Side-chain recognition between a minibinder and YwzG

The target is YwzG, a putative bacterial DNA-binding protein: MSPQPTTDKNELDEQFDNLRLELRRGVVVLAVLSQMDTARYGYNLIQRLAERGLDVEEGTLYPLLRRLEKQGLLESEWEIGEARPRKYYRISPLGRKVLEALTAEWLHTIEVMHLILYGEKNV

The starting design is an 89-residue minibinder: MSEELKQKIAEVVKEIYGPSGETLGDVDKSEDVKKDPGLAGMDAEELLEALEFAYNTGKIDIALNRFIRKLPRLAGYFKRIRKLAEEAQ

Computed backbone of the complex, before any changes:
């Protein structure tokens, strides 16, 4: 009796998905902050990120938006229209400074990881 | 919104969620709520914030009608909130 190939593949896929989530966690925050120069609903943000290749589930995004607001990085405003009351979000002054710092850190991380992954000693 | 009115509305909001409800999705499992994650994820603090905004901008009746339409199983609570807002005027 030997392991089924699908069982081994399922374990590898699950391990990869977990590691991918870890790799992407900080990127989502940077992406969200970067798109909030203008006030946006959460569903508009999901669409914008998906158009650029970053799929974020609604169940992940809305708690993140509320957390970023609680941290003072986003500001919000309520609107009452044709549907139920909804929140718009916009980057705060503190959020913009954090975005600038995180952007610089990301660009530096790109340089560092390129060196680590490819080992070019002359760069 | 006066602090007295806010407290009365907060008590009704607390009743909506009960002892174990954390979000509107916990207390209303309907498909209409499931299809609206922004609504489903609302906790008591966020709901109270929405109602306070609506009251302070003169739109409480509109907001309550919208909530009743999305949450018909909870309409009685929102009608009590409407009565509280009317009495404060």
């Amino acid at each position: 009796m030997s392991p089924q190939p699908t069982t081994d593949k399922n374990e590898l896929d699950e391990q990869f998905d977990n590691l991918r989530l870890e790799l992407r966690r900080g990127v989502v925050v940077l992406a969200v902050l970067s798109q909030m120069d203008t006030a946006r609903y959460g569903y508009n943000l999901i669409q914008r990120l998906a158009e650029r290749g970053l799929d974020v589930e609604e169940g992940t995004l809305y708690p993140l938006l509320r957390r970023l607001e609680k941290q003072g990085l986003l500001e919000s405003e309520w609107e009452i229209g044709e549907a139920r009351p909804r929140k718009y979000y916009r980057i705060s002054p503190l959020g913009r400074k954090v975005l600038e710092a995180l952007t610089a850190e990301w660009l530096h991380t790109i340089e560092v990881m390129h060196l680590i992954l490819y080992g070019e000693k002359n760069v | 919104m006066s602090e007295e009115l806010k407290q009365k509305i907060a008590e009704v909001v607390k009743e909506i969620y009960g002892p174990s409800g954390e979000t509107l999705g916990d207390v209303d499992k309907s498909e209409d709520v499931k299809k609206d994650p922004g609504l489903a994820g609302m906790d008591a603090e966020e709901l109270l914030e929405a109602l306070e905004f609506a009251y302070n901008t003169g739109k409480i009746d509109i907001a309550l009608n919208r909530f009743i339409r999305k949450l018909p199983r909870l309409a009685g609570y929102f009608k009590r909130i409407r009565k509280l807002a009317e009495e404060a005027q």

The site centres on a target loop running from I80 to P85, flanked by strands that carry W78 and K87. Beside it lies a mostly helical surface bearing target Y43, E58, Y62 and R66. The binder faces this site with its third, fourth and fifth helices and nearby loops.

All structures and changes in binding described here come from computation, not experiment. Each design is compared with its parent, the best design up to that point, and every replacement is in the binder.

1. Replacing L with A at position 39 is predicted to impair binding greatly. In the parent, L39 on the third helix rests against target R84, whose long side chain offers nonpolar surface as well as charge. Alanine is probably too short to do the same, although the design has no reliably modelled binding position to confirm this.

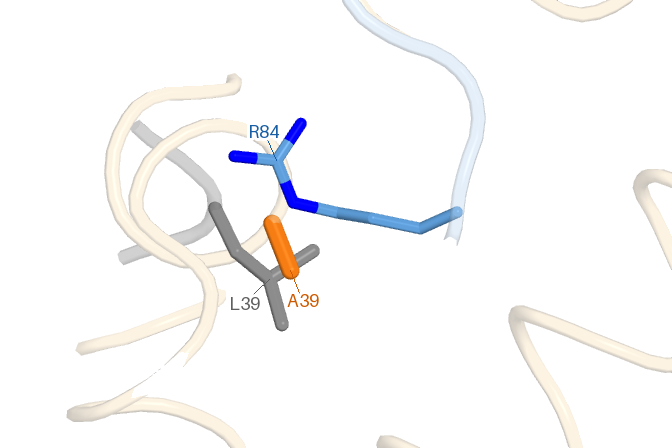
L to A at position 39 beside target R84, overlaid on the parent's pose, with the old side chain gray, the new one orange and target residues blue. The close-ups each come from a single predicted structure, whose polar contacts are dashed; some don't hold up in repeat predictions, and the text doesn't count them.

2. R to Y at position 66 is predicted to leave binding about the same. The binder's arginine hydrogen-bonds to the backbone of target G81 and E82 and lies along E82, A83 and R84. Tyrosine gives up those backbone bonds, stays against A83 and R84, and hydrogen-bonds to R84. The exchange appears roughly even, and the parent is retained.

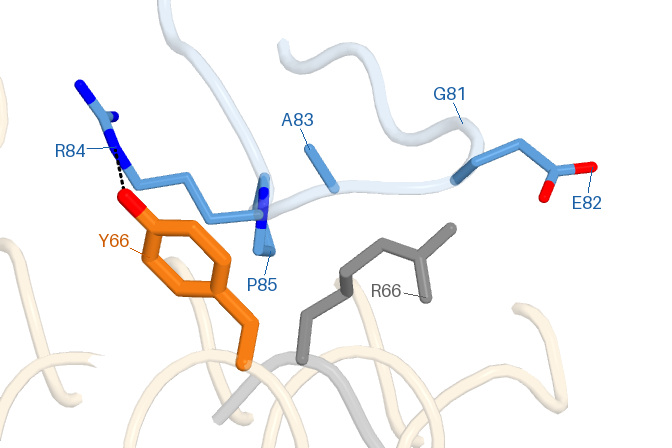
R to Y at position 66, with the target loop from G81 to P85.

3. L to Y at position 39 is predicted to impair binding severely. No dependable complex emerges to show what becomes of the contact with target R84. Taken with the alanine result, this suggests that the position depends on leucine's size and shape, perhaps partly for the binder's own packing.

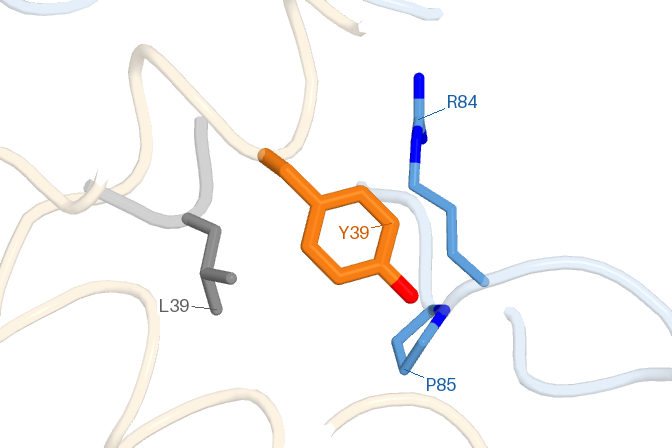
L to Y at position 39, near target R84 and P85.

4. A to I at position 63 is predicted to impair binding. The parent's alanine, on the fifth helix, touches target I80. Isoleucine offers more hydrophobic surface, but its branched side chain may not fit where the helix approaches the loop. The binder's placement is uncertain, so crowding remains an inference.

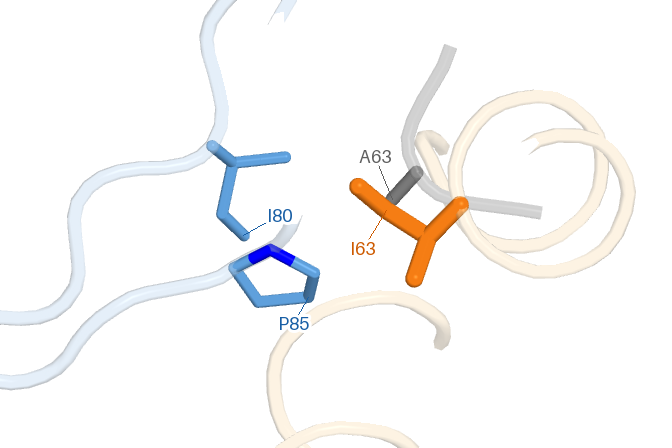
A to I at position 63, with target I80 and P85.

5. G to D at position 38 is predicted to improve binding. Glycine only grazes target Y62 and R84. Aspartate settles against target G42, Y43 and Y62, hydrogen-bonding to Y62 and to the backbone of G42 and Y43. A short carboxylate is well suited to backbone amides at the start of a helix, which may explain the gain. Nearby, binder G41 and D43 gain contacts with target R66, and binder E46 forms a salt bridge with target K87. This design becomes the parent.

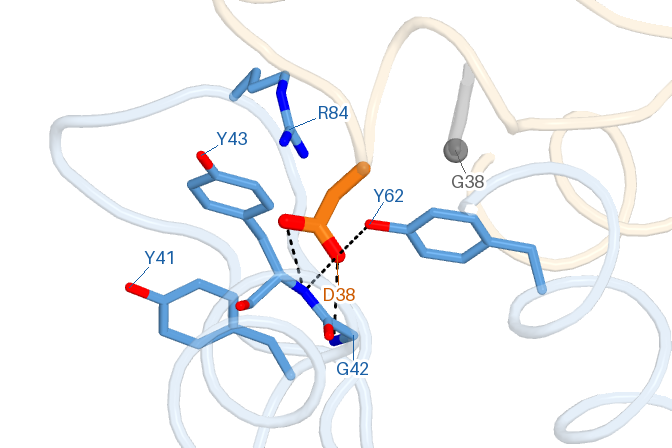
G to D at position 38, among target Y41, G42, Y43, Y62 and R84.

6. D to Y at position 38 is predicted to impair binding sharply. Tyrosine reaches across target Y62, R66, R84 and R86 and bonds to the backbone of K87, but the bonds to target G42 and Y43 disappear. So do contacts made by binder P37, G41 and D43. A broad aromatic contact seems a poor substitute for well-placed polar bonds, and D38 stays.

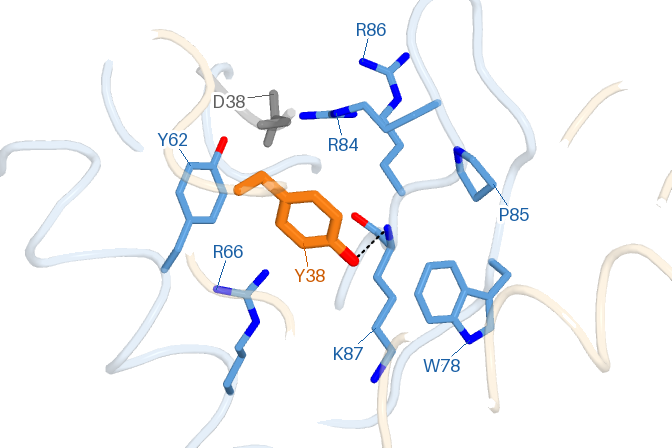
D to Y at position 38, with target residues including Y62, R66, R84, R86 and K87.

7. Together, L to N at position 39 and K to L at position 59 are predicted to impair binding greatly. In the parent, L39 meets target R84 and K59 lies against target I80, whereas the new design cannot be placed with confidence. The earlier results make the loss of L39 a plausible cause, but the two effects cannot be separated.

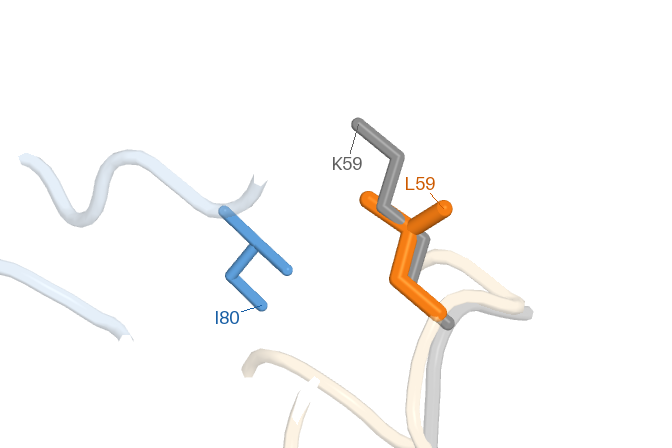
K to L at position 59 beside target I80, overlaid on the parent's pose.

8. E to R at position 49 is predicted to impair binding severely. The glutamate, on the fourth helix, leans on target W78 and forms a salt bridge with target K87. Reversing its charge probably turns that attraction into repulsion, though the modelled complex is too uncertain to show it.

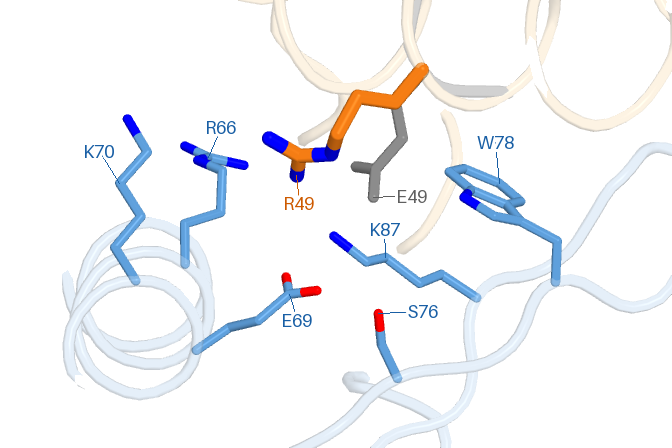
E to R at position 49, overlaid on the parent's pose, with target residues including E69, W78 and K87.

9. L to W at position 39 is predicted to impair binding by a wide margin. Tryptophan still touches target R84, but that arginine now pairs with binder D38 in place of D36, and binder P37 loses contact with target E58 and Y62. The large ring appears to disturb its neighbours. Leucine remains preferable to smaller and larger residues alike.

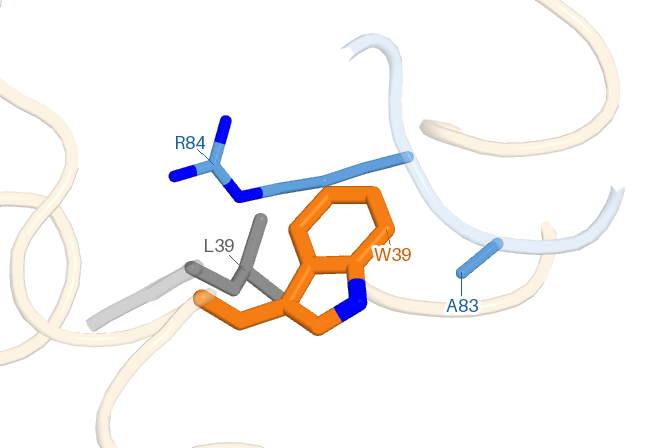
L to W at position 39 near target A83 and R84, with the parent overlaid on the new pose.

10. Combining D to H at position 36 with D to E at position 43 is predicted to impair binding greatly. Both aspartates lie in binder loops and form salt bridges, D36 with target R84 and D43 with target R66. Histidine removes a negative charge, while glutamate keeps one but extends its reach. Without a trustworthy bound structure or separate variants, the loss cannot be assigned to either.

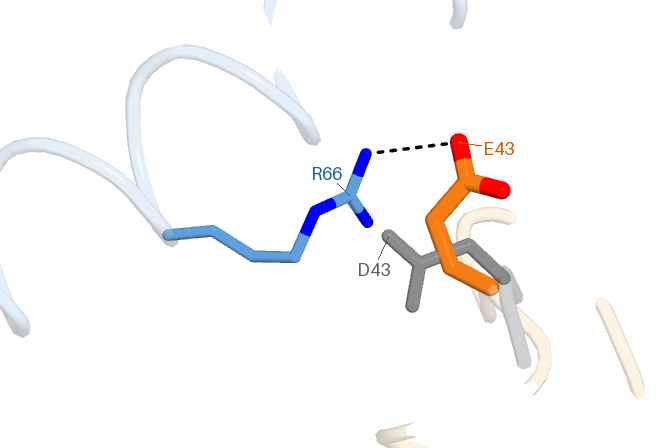
D to E at position 43, beside target R66.

11. I to E at position 62 is predicted to impair binding. The binder's isoleucine only skims target I80 and G81, and glutamate makes no persistent contact with the target. These contacts explain little, although a charge may be unwelcome near the nonpolar I80.

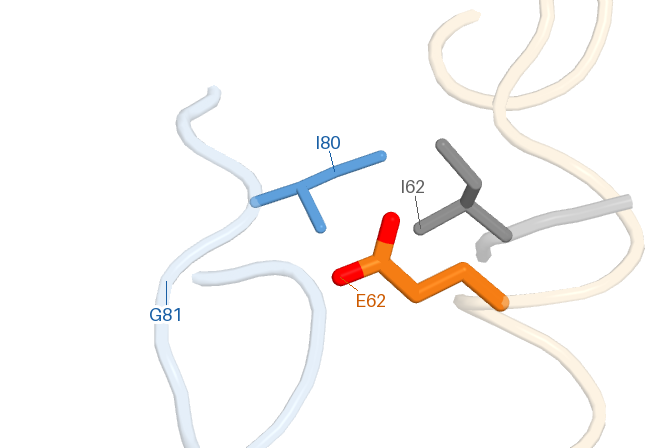
I to E at position 62, near target I80 and G81.

12. A to E at position 50 is predicted to impair binding strongly. The alanine's methyl group sits against target W78. Glutamate would bring both bulk and a charge that is costly to bury, which may be why no convincing bound arrangement is found.

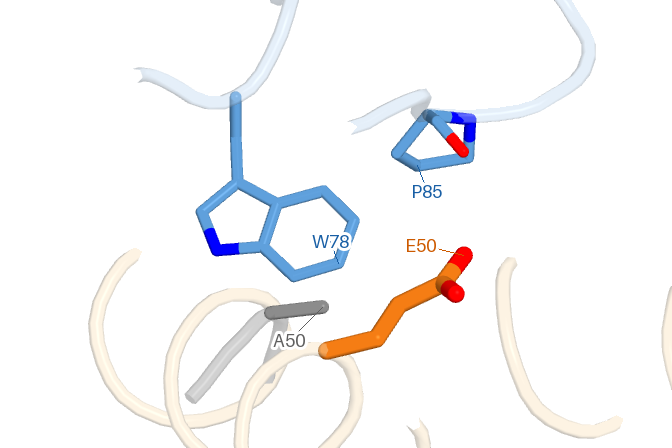
A to E at position 50, with target W78 and P85.

13. R to F at position 66 is predicted to improve binding greatly. Phenylalanine forgoes the arginine's bonds to the backbone of target G81 and E82 and lies against R84 and P85. Binder E49 also gains a hydrogen bond to target W78, although binder L39 loses its contact with R84. An aromatic ring against proline is a favourable pairing and may account for the gain. Tyrosine's neutral result could reflect its hydroxyl favouring another placement, but it comes from a parent lacking D38, so the comparison is imperfect. The new parent carries both D38 and F66.

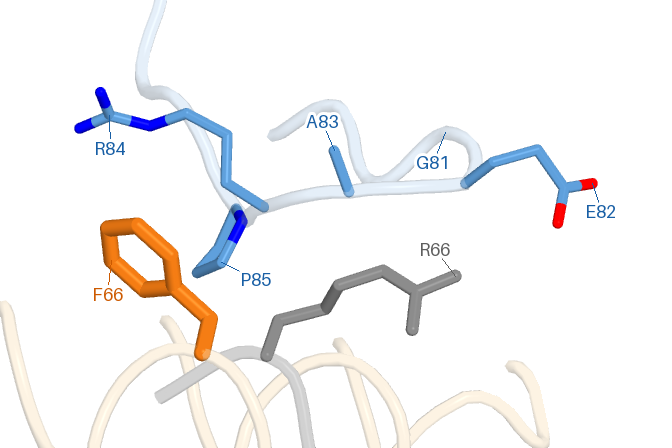
R to F at position 66, with the target loop from G81 to P85.

14. E to P at position 46 is predicted to impair binding. Glutamate forms salt bridges with target R66 and K87 and a hydrogen bond with Y89, while proline merely touches R66. Binder D36 and P37 lose contacts too. The missing carboxylate is a likely cause, and proline may also distort the fourth helix.

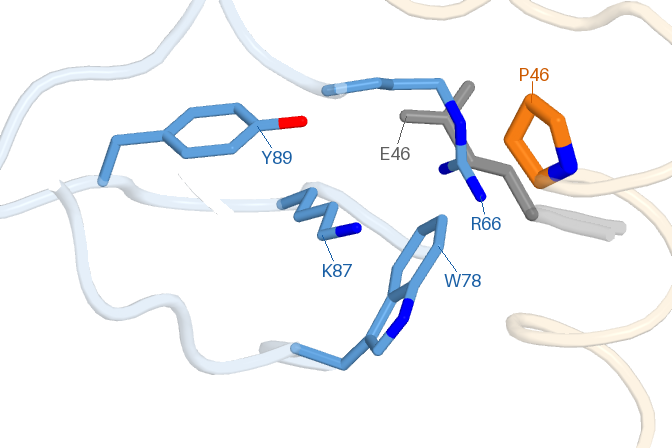
E to P at position 46, among target R66, W78, K87 and Y89.

15. E to D at position 49 is predicted to impair binding. Aspartate stays against target W78 but loses the hydrogen bond to it and the salt bridge to K87. Since the charge is unchanged, the position seems to need glutamate's length as well as its acidity.

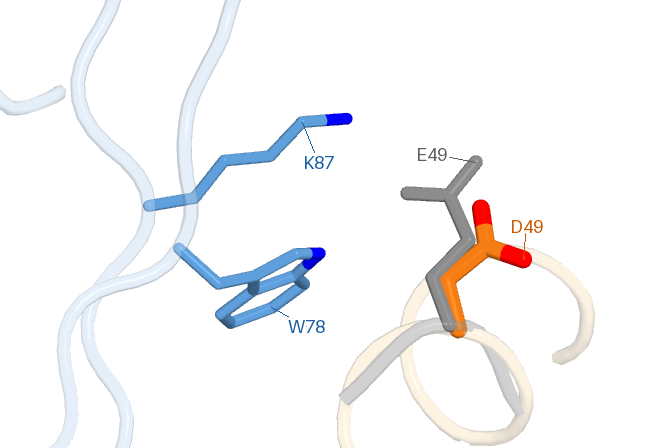
E to D at position 49, with target W78 and K87.

16. G to N at position 41 and I to V at position 62 are jointly predicted to improve binding. Asparagine preserves glycine's backbone bond to target R66, adds a hydrogen bond to target E58 and rests on target Y62. Valine keeps the contacts that isoleucine makes in this parent with target I80 and A83, and also meets E82. These gains apparently outweigh the loss of hydrogen bonds from binder E46 to target Y89 and from binder K59 to the backbone of I80. Neither replacement can be credited alone, and both are kept.

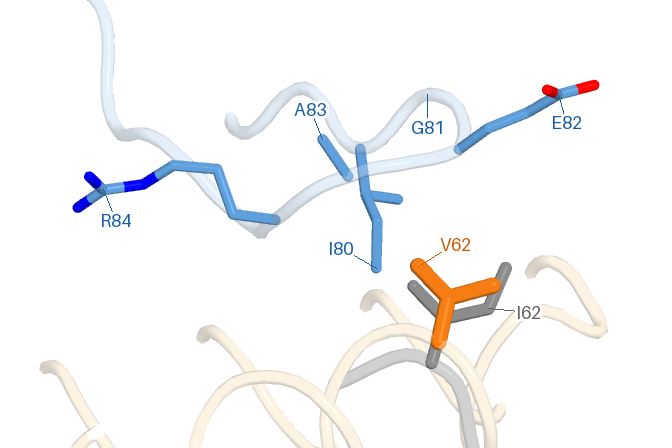
I to V at position 62, with the target loop from I80 to R84.

The best design of the series carries D38, N41, V62 and F66 and is predicted to bind far better than the start: MSEELKQKIAEVVKEIYGPSGETLGDVDKSEDVKKDPDLANMDAEELLEALEFAYNTGKIDVALNFFIRKLPRLAGYFKRIRKLAEEAQ

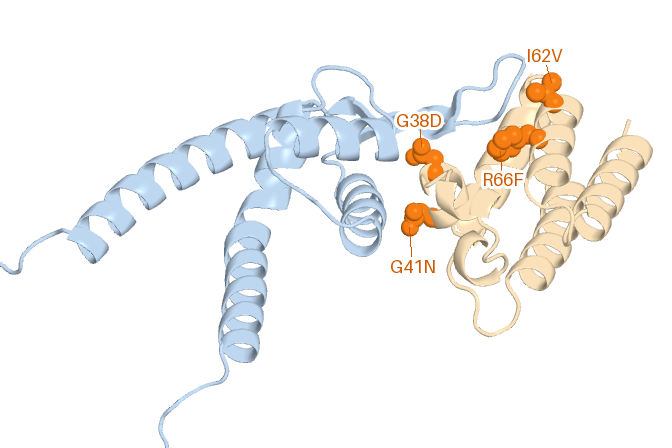
The final complex, with the target pale blue, the binder pale orange and the side chains that differ from the start as orange spheres.

The predictions favour a binder that meets this target's polar groups with acids of the right length. Aspartate at binder position 38 engages target Y62, R86 and the backbone of G42 and Y43. Glutamate at 46 bridges target R66 and K87, and glutamate at 49 reaches W78 and K87. Binder D36 and D43 pair with target R84 and R66, though their separate worth is unknown.

Against target W78 and the loop from I80 to P85, the predictions favour a close nonpolar fit: phenylalanine at binder position 66 and alanines at 50 and 63, alongside the unvaried F53 and F67. Leucine is preferred at 39 wherever it is compared, even though its contact with R84 does not persist in the final complex. Asparagine at 41 and valine at 62 are favoured as a pair. The choices to avoid are alanine or a large aromatic at 39, tyrosine at 38, proline at 46, a shorter or positive side chain at 49, glutamate at 50 or 62, and added bulk at 63.